User: How can a small helical protein cover a surface where greasy side chains, charges and exposed loop backbone lie side by side, without leaving buried polar groups unpaired? The target is 2-dehydropantoate 2-reductase from Bacillota.

Target sequence: MKIQKAALIGAGAIGAYLIWSFDGVPNLTFTVVAEGERKERLERDGIVINGVRCPLRVREPEQAGPQDLVFIATKYGGLDGAVSMLPPLMGPDTLVLSLLNGVDSEDRVAQAVGPEHVVHSVIRIASRRTQAGVYFEPDRVIGLTFGMADAKPEDGWKMEALSALFANTRLRWSRSEDILTDIWLKFASNIANNLPQAVIGAPASLYARSEHGMLLAQRLWTEVAAVAAVRGVHLPEEVLIFPGQSPAAKYSTLQDLEAGRHTEIDMFAGQMLRMAAEAWIAVPYCEYTYHAIKALEEKNDGLFDGREWER

Starting minibinder: MDLDDYDDPEDIEIVREIQRLDAQIKELRRQMEEIVDDEGKAALYAELNVKLQLLAYRSAKLKAKLRKRAAAR

Predicted structure:
Amino acid sequence: MKIQKAALIGAGAIGAYLIWSFDGVPNLTFTVVAEGERKERLERDGIVINGVRCPLRVREPEQAGPQDLVFIATKYGGLDGAVSMLPPLMGPDTLVLSLLNGVDSEDRVAQAVGPEHVVHSVIRIASRRTQAGVYFEPDRVIGLTFGMADAKPEDGWKMEALSALFANTRLRWSRSEDILTDIWLKFASNIANNLPQAVIGAPASLYARSEHGMLLAQRLWTEVAAVAAVRGVHLPEEVLIFPGQSPAAKYSTLQDLEAGRHTEIDMFAGQMLRMAAEAWIAVPYCEYTYHAIKALEEKNDGLFDGREWER
Amino acid sequence: MDLDDYDDPEDIEIVREIQRLDAQIKELRRQMEEIVDDEGKAALYAELNVKLQLLAYRSAKLKAKLRKRAAAR
């Protein structure tokens, strides 16, 4: 099978990397799927990627029709909306890759369109969206890793079709024989690195210079590993601190809090609380961290600016 | 990680690969420290950093494979 029609749902920070990666690929129709006001804005303005304005082919789901490949690159809160757009995009051999953070989006997609359409994946890119556009450094992108969570002999064409397409693009990519471990390693690493920093308000040097910061990271990692084990994924015992990072680095959760934005804590610790409850596993560090960050969001919203209390 | 703690030939090969990767990681960290303050080599630093991350994740995946094999038996 040759992939000739690909669609993207979610033209944000991650989606921009895909738009950039597939730009100019011959014999490929690449479509951003959107509706309503978002569709109109994307058609009118395109998207700015690394300072360059990129016009986009934008279609509503019904206009786009069946695709060979669909990427979902929304934030966690946008997953249900993205899944609702899938039915008109589905053909008998359509492959769907969810690039969302976390460990459950592929299951959500599989429930909606069937597990035979889902290829598991994880993307590793440091990109950021501003009012001026999306920025990433191509030389620093690790890329897209993909694989079959439960590989069967009949699944070989899926991996070959994706590899053949990606080889003709600027996308950095790799195949994995154990994609669930890749997904859970990223999830565990994000929780352990992003969240203690966000609670404390300290840069990445927290983990090198504070036994307390390192302890928090290790304890969160250990809790994620316990939940992963119930799912047959066996993470290393020692926490994986992001290698090669500047001591001043601030990761996405702390960045959100400092900018006054709500975080993705529901996708990180919130997902852990649900999975741990289902597995009857205690996760007190995840629980504290979840509520601490929710309270920090409320503080930023002004909930504790009680002028009425000053009377 | 000690080869003497493993008897299965496949496990021994995994441990050897982990040791090889960890040695490469150590060498990459050393190289990156040598150039971290050199503005003329910022692009090289970024390239080495990507390689370091890939090796670190590959080492972690092999450690996960050892743990999965141990849990199965």

Reply: It has to match shape and chemistry together. All structures and binding effects here are predicted, and none is an experimental result. Each mutant is made from and compared with the working design, the best so far, initially your minibinder. Swaps always refer to the binder.

User: What does A46F+L52P do?

Reply: It is predicted to be very harmful. In the binder's second helix, A46 rests against target R140, whereas phenylalanine only grazes target D139. Proline keeps leucine's contact with target P243 but may distort the helix. Either swap could be responsible.

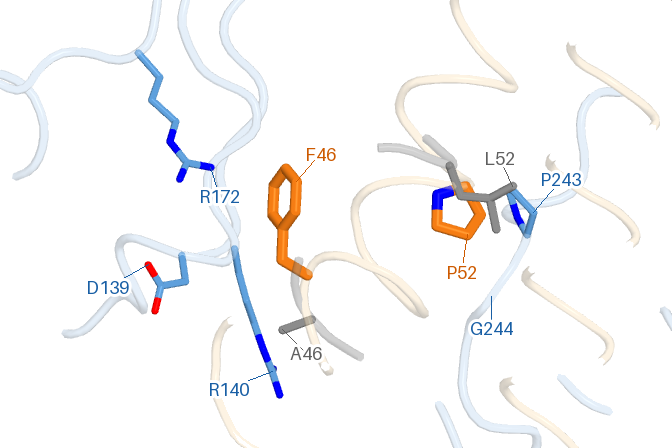
A46F+L52P near target D139, R140 and P243, with old side chains gray, new ones orange and target residues blue. In every panel, a dashed line is a polar contact in that particular model; only those that persist from model to model count as bonds in the text.

User: And V50E+A60F?

Reply: This mutant is predicted to be severely harmful. V50 originally meets target R140, and A60 target L185. With added charge and bulk, the binder has no reliable placement, so its new contacts are unknown.

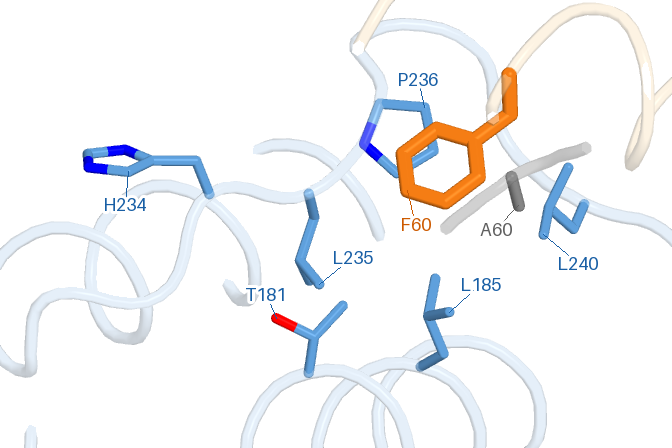
A60F beside target L185, P236 and L240.

User: What about Y45N+V50M?

Reply: The prediction is strongly harmful. Asparagine loses tyrosine's faint touch on target G244. Methionine leaves target R140 for R124, I125, A126 and I142, and the binder shifts, separating its Q53 from target I142 and P243. The new contacts may come at the expense of the original fit.

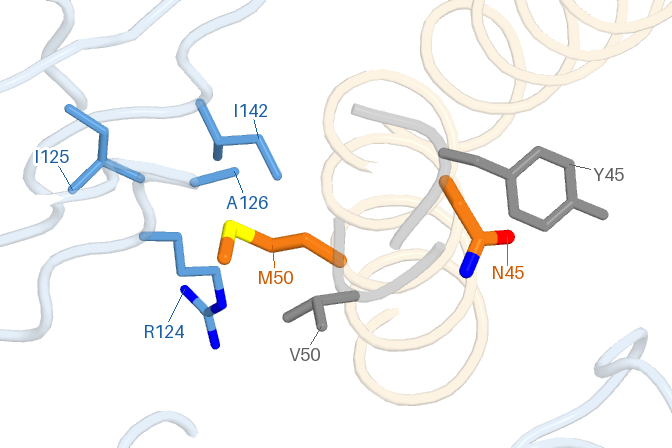
Y45N+V50M near target R124, I125, A126 and I142, with the old binder overlaid on the new pose.

User: How does A46Q+Y57D+R67Y fare?

Reply: It is predicted to be very harmful, leaving no dependable pose. Y57 had lain against target R124, L185 and L240, A46 against target R140, and R67 had hydrogen-bonded to the target's L235 backbone. Aspartate plausibly suits those leucines poorly, but its effect isn't isolated.

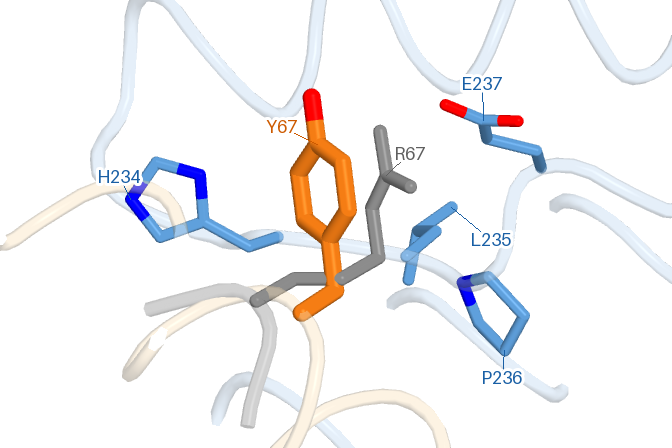
R67Y alongside target H234, L235, P236 and E237.

User: What happens with V50E+A71M?

Reply: A strongly harmful effect is predicted. V50 had contacted target R140 and A71 had skimmed target H234; now the binder's placement is uncertain. Both mutants containing V50E behave this way, suggesting that glutamate fits poorly despite the nearby arginine.

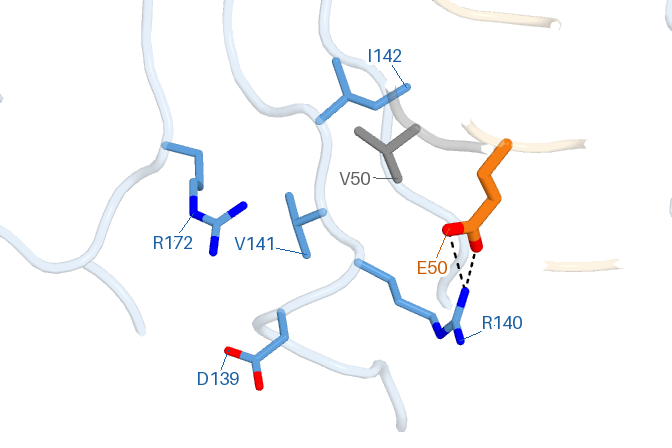
V50E among target D139, R140, I142 and R172.

User: And K61E+R67Q?

Reply: That pair is predicted to be harmless, with no gain, so it isn't kept. K61's salt bridge to target D182 and hydrogen bond to target S176 give way to two neighboring negative charges. Glutamine loses the bond to target L235. Binder N49 gains a hydrogen bond to the target's G244 backbone, which may partly compensate.

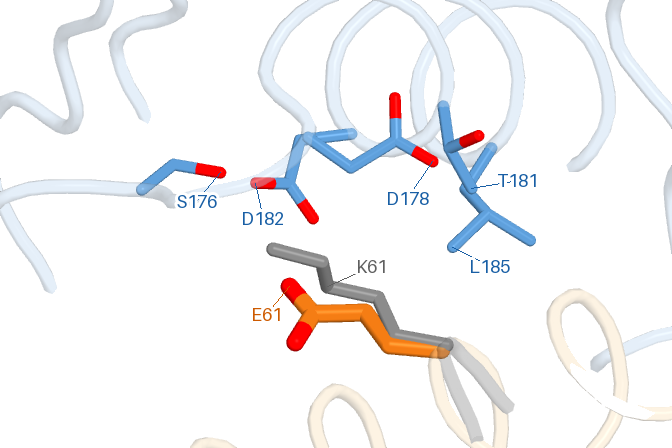
K61E near target S176, D178 and D182.

User: What about Y45S+K68N?

Reply: The mutant is predicted to be harmful. Serine loses the light contact with target G244, while asparagine stays against target H234 and adds a hydrogen bond to it. These contacts don't readily explain the decline.

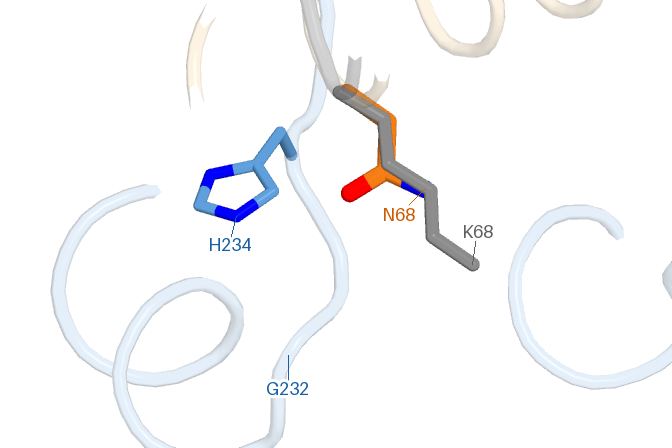
K68N beside target G232 and H234.

User: What comes of Q53M+A60L+R67S?

Reply: Together they are predicted to be harmful. Methionine adds target F242 to glutamine's contacts, and leucine reaches beyond target L185 to P236 and L240. Serine loses arginine's backbone hydrogen bond. More hydrophobic contact evidently doesn't guarantee improvement.

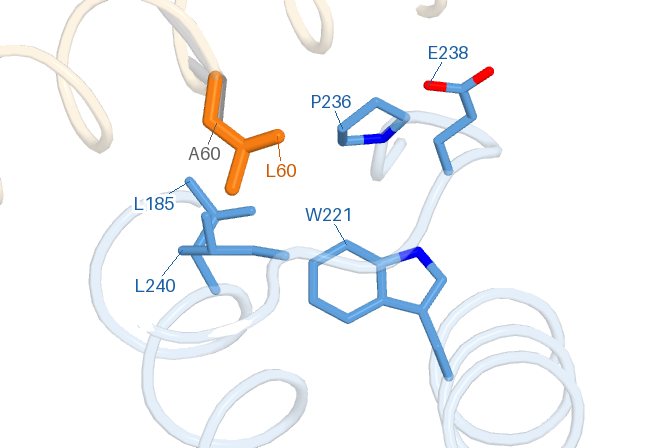
A60L among target L185, P236 and L240.

User: And A46E+L54M+K63Q?

Reply: This is also predicted to be harmful. The three positions keep their respective target partners, R140, I142 and P236, so the cause is unclear. The new glutamate forms no salt bridge with that arginine.

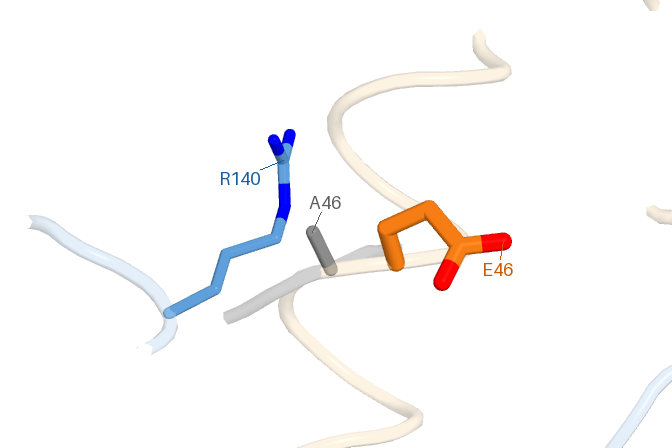
A46E next to target R140.

User: How about N49Q+A60R?

Reply: The pair is predicted to be highly harmful, and no trustworthy pose emerges. N49 had only brushed the target loop around G244, while A60 sat against target L185. A long, charged arginine may be hard to accommodate in that greasy spot.

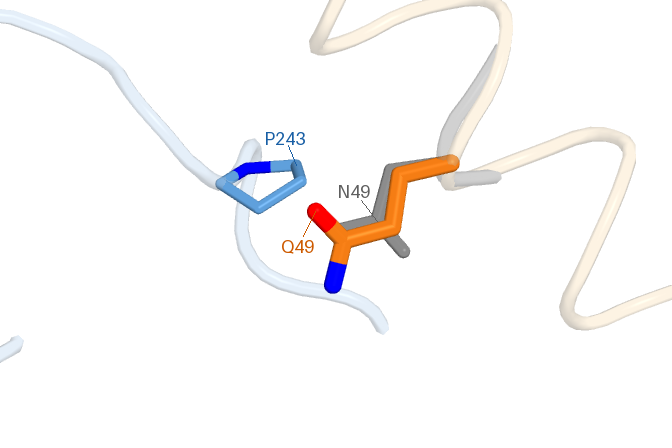
N49Q near target P243, with the old binder superimposed on the new pose.

User: What does N49H+Y57Q do?

Reply: Its predicted effect is harmful. Histidine turns a glancing contact into a hydrogen bond with the target's G244 backbone. Glutamine keeps target R124 but loses L185 and L240, so removing the aromatic ring probably costs more than that bond returns.

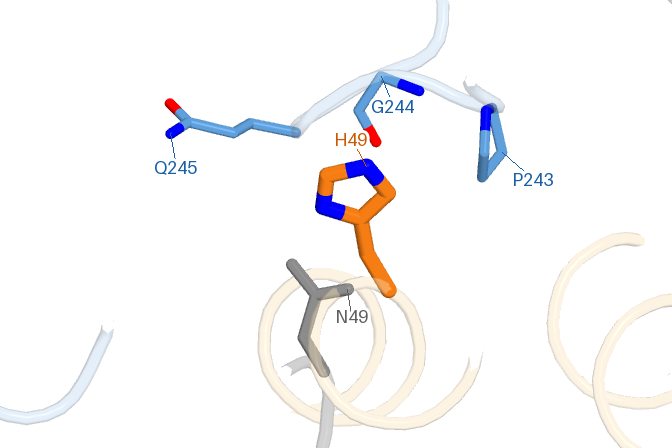
N49H beside target P243, G244 and Q245.

User: And V50Y+Q53L+K68L?

Reply: This mutant is predicted to be very harmful. Tyrosine retains target R140, adds I142 and hydrogen-bonds to R172. L53 still meets target I142 and P243, and L68 target H234. Nothing in those contacts accounts for so large a drop.

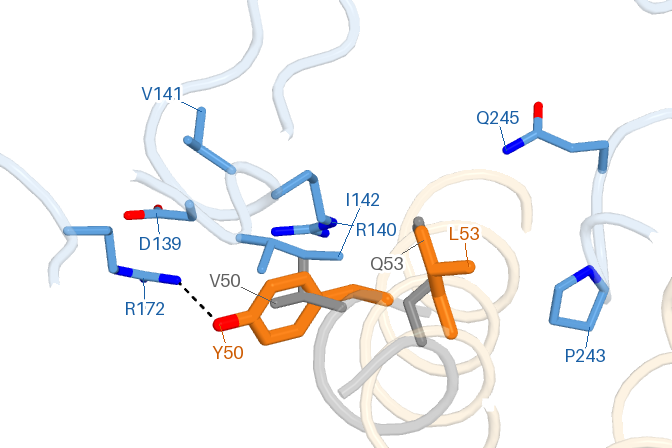
V50Y+Q53L near target R140, I142, R172 and P243.

User: What about L44R+R67L?

Reply: It is predicted to be harmless but no better, so the starting sequence remains the working design. Position 44 makes no lasting target contact either way. Leucine at 67 trades arginine's contacts with target L235 and P236 for one with H234.

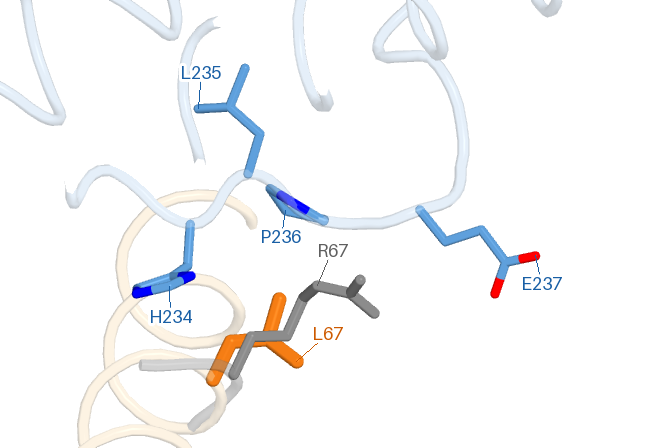
R67L alongside target H234, L235 and P236.

User: How does D37Y+E47D+A64S fare?

Reply: It is predicted to be very helpful and becomes the working design. Positions 37 and 47 previously had no stable target partner. Now Y37, in the binder's loop, hydrogen-bonds to target R209, and the shorter acid D47 forms a salt bridge with target R140. Where A64 only grazed the surface, serine's hydroxyl can bond to the target's H234 backbone. Binder A43's backbone also bonds to target R140. Each swap gains a polar partner, so none earns sole credit.

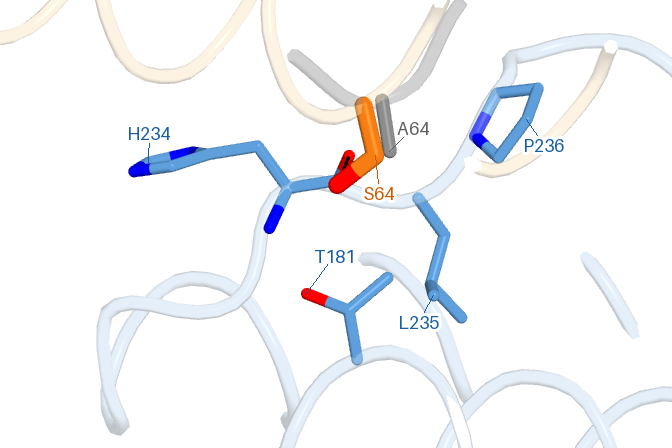
A64S near target T181, H234 and P236.

User: What does Q53E+R67L do on that background?

Reply: The pair is predicted to be helpful, and both swaps join the working design. Q53 was touching target I142 and F242; glutamate keeps only F242. Position 67 exchanges a salt bridge with target E237, present on this background, for contact with H234. Binder Y57 gains contact with target K186 and a hydrogen bond to S189, perhaps reflecting a better-seated helix. R67L appeared earlier in a neutral mutant, so the benefit may depend on Q53E or the new background.

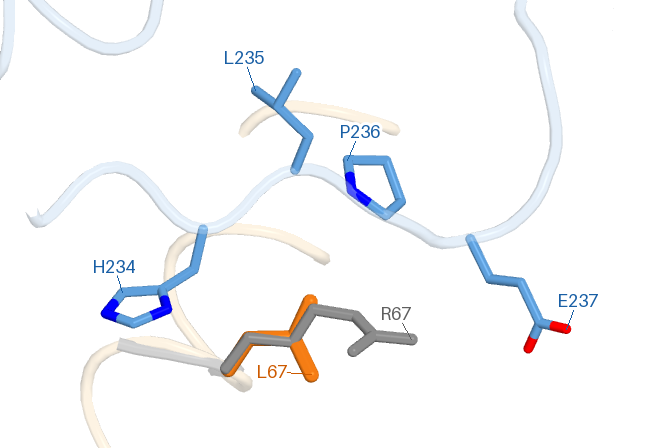
R67L beside target H234, P236 and E237.

User: And R29G+Y37Q+A56E?

Reply: That combination is predicted to be harmful and isn't kept. Glycine removes a hydrogen bond from the binder's first helix to the target's I241 backbone. Glutamine loses tyrosine's contacts with target R209 and P247, and glutamate gives up alanine's fit against target F242. Binder M32 and Y45 also lose contacts, suggesting a looser hold on this target loop.

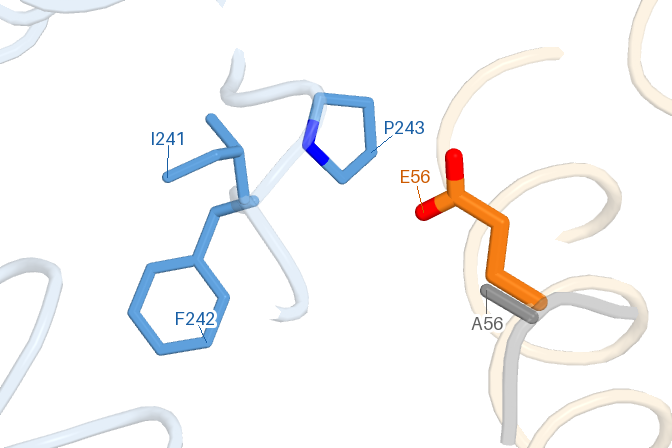
A56E near target I241, F242 and P243.

User: Which design is best overall?

Reply: The one carrying D37Y+E47D+Q53E+A64S+R67L. It is predicted to be far better than the start, with a confidently modelled interface.

Final sequence: MDLDDYDDPEDIEIVREIQRLDAQIKELRRQMEEIVYDEGKAALYADLNVKLELLAYRSAKLKSKLLKRAAAR

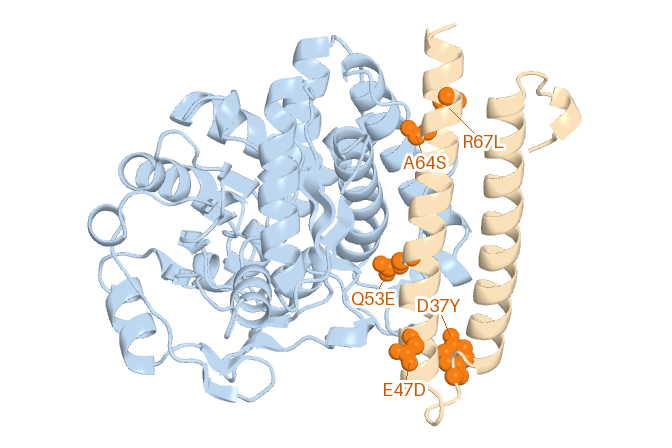
The whole final complex, with the target pale blue, the binder pale orange and side chains changed from the start as orange spheres.

User: So what does this target want from a binder?

Reply: The predictions favor a helix with a compact hydrophobic center and well-placed polar groups around it. Aromatic Y57 covers target L185, L240 and F242 while bonding to S189, flanked by small alanines at binder positions 56 and 60. Binder M32, Y45 and L52 lie against target P243, while binder R29 and N49 bond to that loop's backbone.

Farther out, the favored set is tyrosine at 37 for target R209, aspartate at 47 for target R140 and serine at 64 for the target's H234 backbone. With those present, glutamate at 53 and leucine at 67 help as a pair. Binder K61's salt bridge appears more negotiable.

The predictions argue against replacing valine at 50 with larger or charged residues, enlarging the alanines at 46 or 60, removing the rings at 45 or 57, and putting proline in the binding helix. Each caution is an inference from swaps made in combination.